Interviewer: The target is a PD-(D/E)XK endonuclease-like domain-containing protein from Actinomycetota.

Its sequence is: MTLKFNAKTHRYWLDSKPIPGVTTLLGKGLPKPALPYWAAKSVAEYVADNPDGVEAFRSTGRGPMVAALKEIPWQKRDEAAVRGTDVHALAEELVHGRPVEVPEHLAGHVEGYSRWLDTFAVEPVLTERPVASRQWWYAGTFDLIARIDGETWGLDVKTSKAVYGETALQIAAYMTAEFYQDHDGAEVPLPEVQRMGVIHVTDYGTQMYPLGDRAVIDKAAATFRHVAYIAKQTDWIKGLRDLVAVLLEPPRGHAESTRRLVWAEWGLWRGHAADRSRRAHSAQSGIV

The starting minibinder is: MTKPRKFLARSSAGRWWYAGAAVQEGDTARVAVRALGEPEERTFEMPASDDLIESALRYLDSLE

The two are predicted to dock like this:
């Protein structure tokens, strides 16, 4: 009966069963209509700005060129993710008052966060603890629960260019989980959190963005549960489509007074394993 | 030239200080400290073999 997290795979287990993470559920269940546009724009800008790079890709052939260009948006995201991971690690040390070596490229981030901690007399209550809900079947890890000016805040540290309201769903899911796991592995009820907010850490300063009080936390948590429900239907929805992939076998024996069987164009019941799908007659590859 | 390493540390009085080695001469290092948000830099000397952060924190305790 232990919540476990593998940092390399970003996977949680509870009671020896896989349990989805809050951010995974948000990614699956909450629409991101700007994302395809952003990805396309990233490739278009690269092509416009880097003719020599494009020609280098072209010399490798069409297939490798397409693969390389498709990765351009994610290279930008990977760089941002590394910086965010570094800032989170430094922020955790700083909030506990521990000394940190200041990397040149993060000097502004470290200084701004330290000034914020001092200016608001931030008192950490809990940092970086895994949480879970058995009822709603999700897990996650929150950044910070702290007392600020006599109130208990649930806080998320963000280094991205913008702060978005859907972060409130993430924080509320953490703050309304059934328990956090302490360092001994015990399941402990979360402290009551009165407010939630984002700590936006940038190279030019740190700002706290309040996202709501307890009423907003409760509404955001309820909203998250609906998003999580939708996210969990993805595999069921895909399975509805799989019901169409059955190829009828021809009748046996030409010698019977039978007409030629004309097969419908069926793509795919060929094999494997695939899917699951377990086959009585594995003659083909699957679509998935 | 390698850039000087600097650290941000919190004194026992609760203030944030930058600390970093300014000059090393043989067995002695001269260390600079500066409170976050203030321009005044202070220096002290320590054995070059000693830990910079531990020595800086002891020095800051003597000031505060």

All structures and binding changes here are computed predictions, with no measurement to confirm them.

What does the first trial, L8F/Y18K/G37Y, do to the binder?

Designer: These edits sit in strand 1, strand 2 and a loop, respectively. The starting design has no reliable placement on the target, so the old contacts are unknown. Computed binding goes down. The variant cannot be placed reliably either, leaving the drop unexplained.

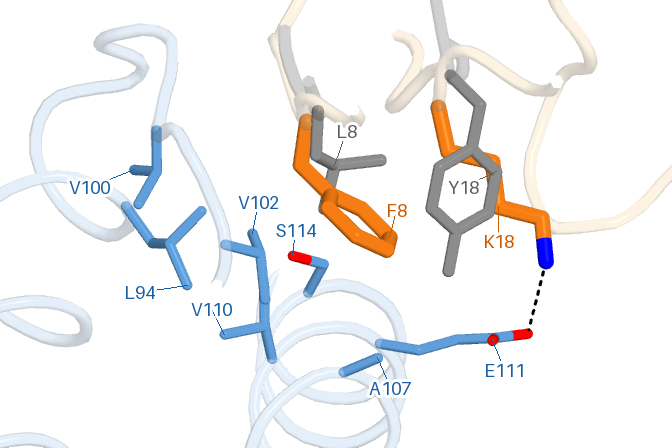
Binder edits L8F/Y18K, with old side chains gray, new ones orange, and target residues including Val100, Val102 and Glu111 blue. Each close-up shows one of several predicted models, with close polar atoms joined by dashes; the description keeps to bonds found in a majority of the models.

Interviewer: What about R5A/L8M/I53V?

Designer: Binder Arg5 is in a loop, Leu8 in strand 1 and Ile53 in helix 1, all without known partners. The modelled interaction gets weaker. With an uncertain pose and three simultaneous edits, no single cause emerges.

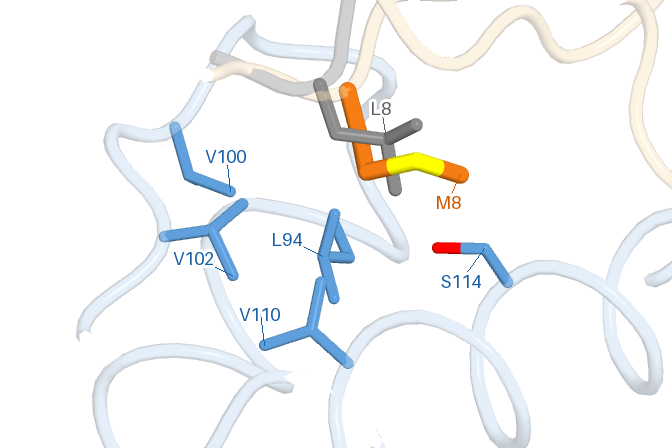
L8M with target Val100, Val102 and Val110.

Interviewer: And K6Y/Y18T/L36F?

Designer: These replace binder loop residues Lys6 and Leu36 and strand 2's Tyr18, whose contacts are likewise unknown. Computed binding is about the same. No trustworthy pose appears, and the start remains the parent sequence.

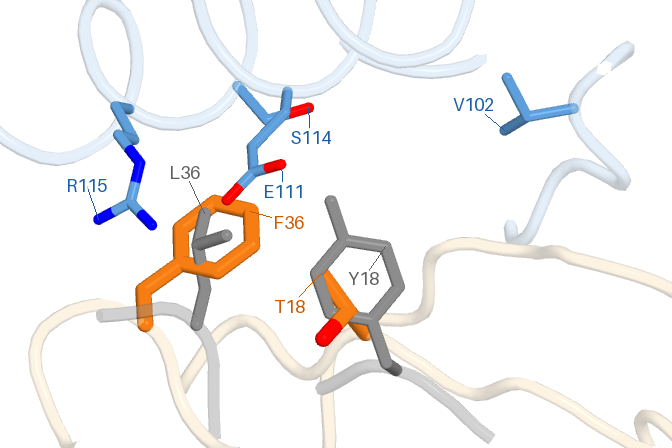
Y18T/L36F with target Val102, Glu111, Ser114 and Arg115.

Interviewer: How does W16H fare?

Designer: Binder Trp16, in strand 2, has no contacts that can be assigned. Changing it to the smaller, more polar histidine is expected to reduce affinity. The placement is too uncertain to say why.

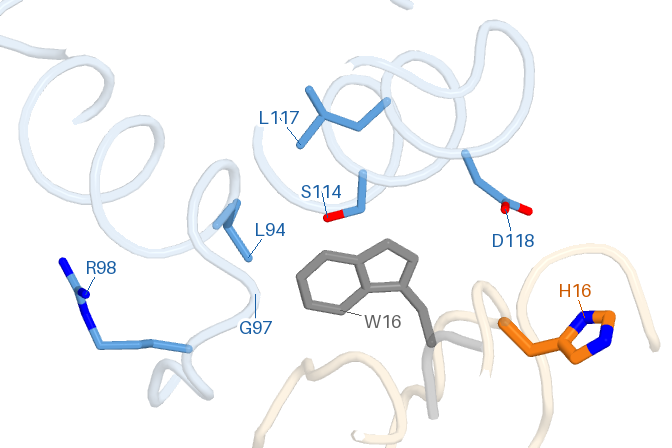
W16H with target Leu94, Gly97, Ser114 and Asp118.

Interviewer: What happens with R5D?

Designer: This reverses the charge of binder Arg5, whose loop has no established partner. The modelled interaction is essentially unchanged. The pose stays unresolved, so this says little about charge preference.

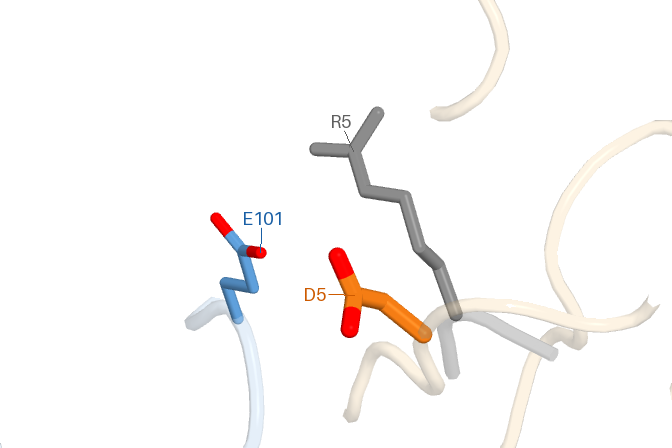
R5D with target Glu101.

Interviewer: And L36Q?

Designer: Binder Leu36, a loop residue with unknown contacts, becomes polar. Computed binding goes up sharply, and this becomes the parent sequence. The binder now has a credible pose, with its Gln36 resting against target Glu111 and hydrogen bonding to Glu111 and Ser114. An amide probably suits this polar helix surface because it offers hydrogen bonds that leucine's side chain cannot.

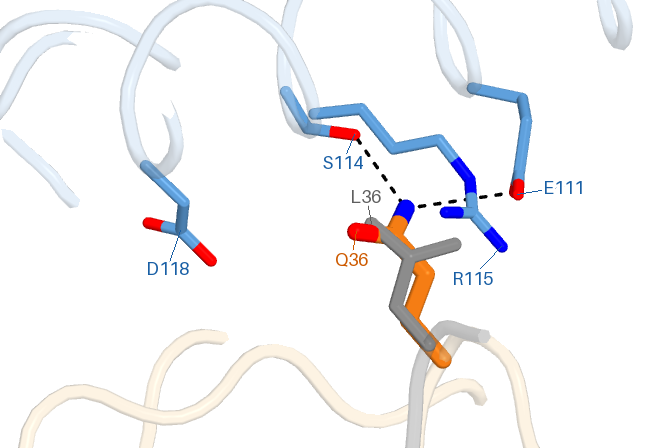
L36Q with target Glu111, Ser114, Arg115 and Asp118.

Interviewer: What does R5L/F7L do?

Designer: Binder Arg5 forms a salt bridge with target Glu101, while Phe7, in the binder's strand 1, lies against target Val100 and Glu101. The modelled interaction gets much weaker. The new Leu5 finds no lasting partner, Leu7 only grazes target Pro99 through Val102, and binder Trp16 loses target Gly97. Losing either the charge pair or the broad aromatic face could be responsible.

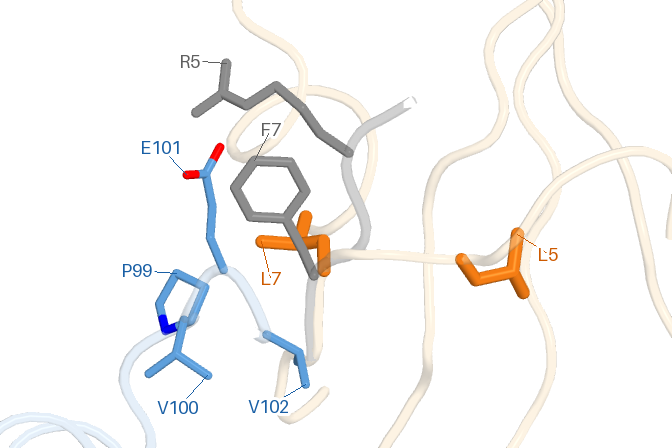
R5L/F7L with target Pro99, Val100, Glu101 and Val102.

Interviewer: How about F7K/W16Y/Y18H?

Designer: Binder Phe7 covers target Val100 and Glu101. Binder Trp16 nestles against target Leu94, Gly97 and Ser114 and hydrogen bonds to Asp118, while binder Tyr18 hydrogen bonds to target Glu111. Together the edits are expected to reduce affinity greatly. The pose becomes unreliable, suggesting that these aromatics help seat the binder, though their roles cannot be separated.

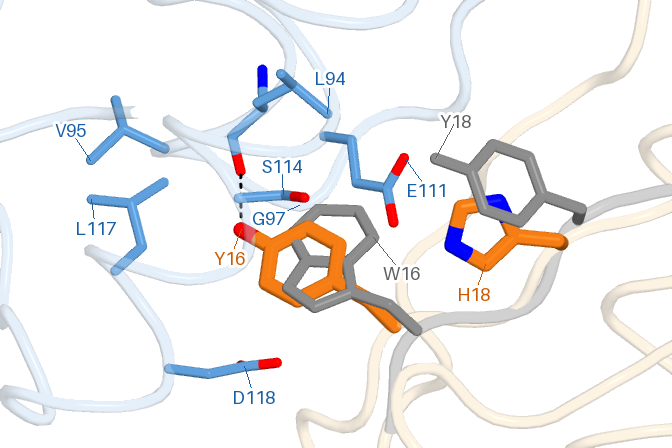
W16Y/Y18H with target Leu94, Glu111, Ser114 and Asp118.

Interviewer: And G37A?

Designer: Binder Gly37, in a loop, just brushes target Arg115. Computed binding goes down steeply. Alanine makes similarly faint contact. Binder Gln36 gains contacts with target Arg115 and the Glu111 backbone, but binder Phe7 and Trp16 lose target Val100 and Gly97, respectively. Glycine may permit a loop shape that keeps both aromatics seated.

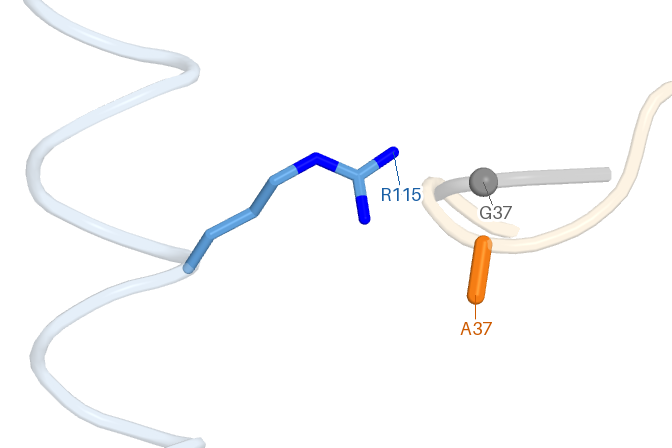
G37A with target Arg115.

Interviewer: What comes of Q36R?

Designer: Binder Gln36 hydrogen bonds to target Glu111 and Ser114. With arginine, the modelled interaction gets weaker. The new side chain lies along target Glu111, Ser114 and Arg115, hydrogen bonds to Ser114 and forms a salt bridge with Asp118. However, it loses the Glu111 hydrogen bond and brings positive charge near Arg115, which may outweigh those gains.

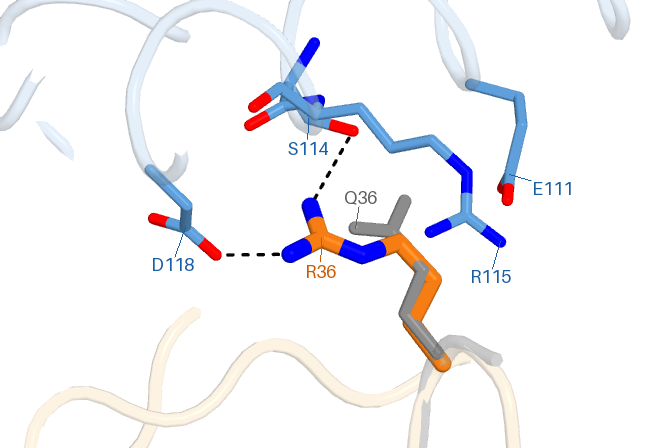
Q36R with target Glu111, Ser114, Arg115 and Asp118.

Interviewer: What about F7L/G14R/W16V?

Designer: Binder Gly14, in strand 2, skims target Asp118. Binder Phe7 meets target Val100 and Glu101, and binder Trp16 meets target Leu94, Gly97, Ser114 and Asp118. Computed binding goes down substantially. No dependable pose remains. Shrinking both aromatics plausibly removes packing, although the added arginine could also interfere.

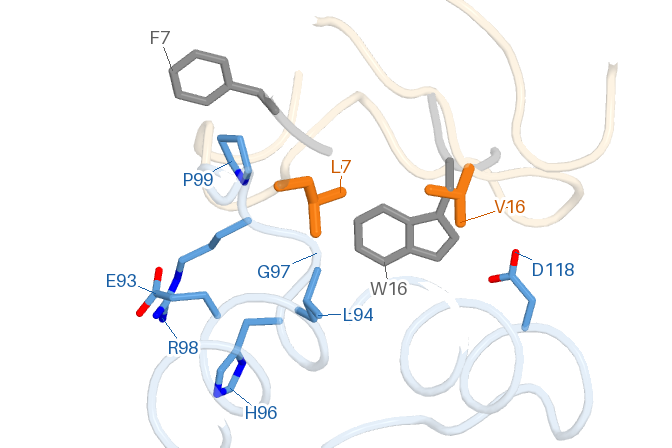
F7L/W16V, with the variant overlaid on the parent sequence's pose, beside target Leu94, Gly97, Pro99 and Asp118.

Interviewer: How does K6M/V23A/Y59F fare?

Designer: Binder Lys6 shares a backbone hydrogen bond with target Val102. Binder Val23 in strand 2 and Tyr59 in helix 1 make no persistent target contact. The combination is expected to enhance affinity, and all three edits enter the parent sequence. Binder Met6 keeps the backbone bond and now presses against target Val102, as does binder Tyr18. Better hydrophobic cover of that valine may help, but the other two edits could contribute despite still lacking steady contacts.

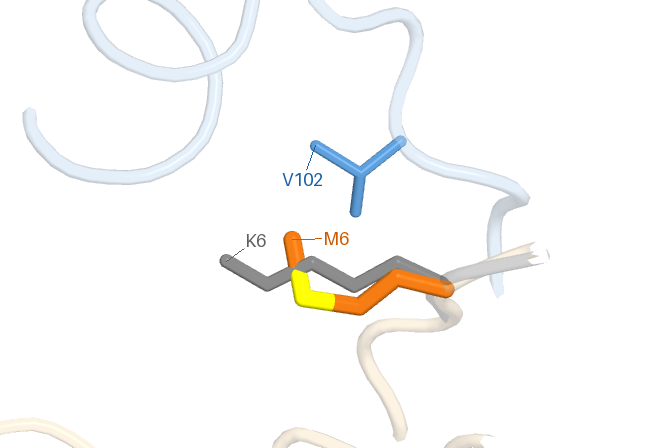
K6M with target Val102.

Interviewer: And A9I/A21V?

Designer: Binder Ala9, in strand 1, touches target Pro99, while binder Ala21, in strand 2, has no regular target partner. The modelled interaction gets stronger, and both edits are carried forward. The new Ile9 still meets that proline, and Val21 still has no partner. Fuller packing may explain this, or the tendency of both beta-branched residues to favor strands.

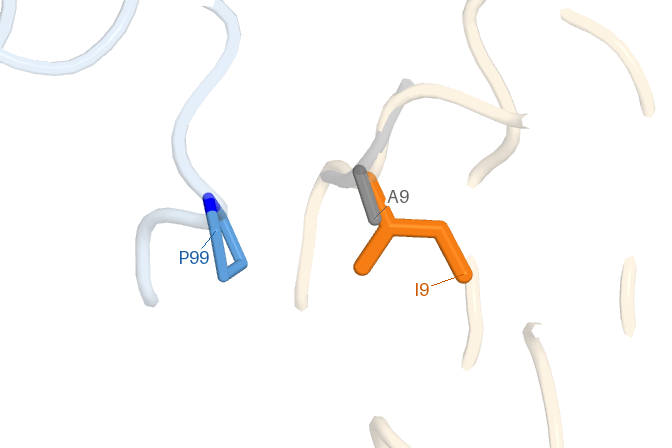
A9I with target Pro99.

Interviewer: What does I9V do?

Designer: Binder Ile9 rests on target Pro99. Computed binding holds about level, and the parent sequence keeps isoleucine. Valine touches the same proline, so isoleucine's extra carbon seems to add little.

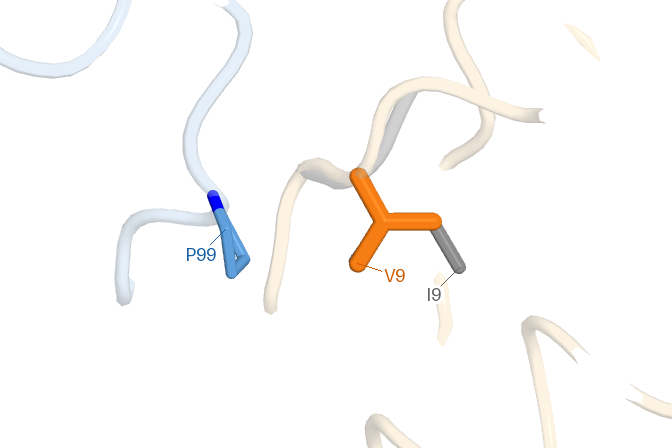
I9V with target Pro99.

Interviewer: Which design comes out best overall?

Designer: The one carrying K6M/A9I/A21V/V23A/L36Q/Y59F. Its interface is confidently predicted, and its computed binding is far above the starting design's.

Its sequence is: MTKPRMFLIRSSAGRWWYAGVAAQEGDTARVAVRAQGEPEERTFEMPASDDLIESALRFLDSLE

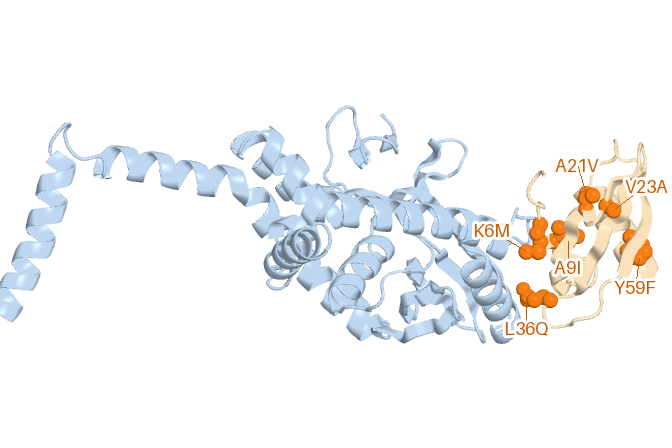
The whole final complex, with the target pale blue, the binder pale orange, and side chains that differ from the start as orange spheres.

Interviewer: What does this target want from a binder?

Designer: Along the target's loop, the predictions favor backbone pairing, from binder Met6 and Leu8 to target Val102 and Val100, surrounded by nonpolar side chains: methionine at binder position 6, phenylalanine at 7, and isoleucine or valine at 9. Binder Lys3, Arg5 and Arg10 add salt bridges to target Glu104, Glu101 and Asp118, though their individual value is unsettled.

Toward the target's helix, they favor a neutral hydrogen-bonding glutamine at binder position 36, glycine at 37, and Trp16 and Tyr18 as aromatics that both pack and hydrogen bond. They argue against leucine or arginine at 36, alanine at 37, and combinations that strip away the binder's Phe7 or Trp16.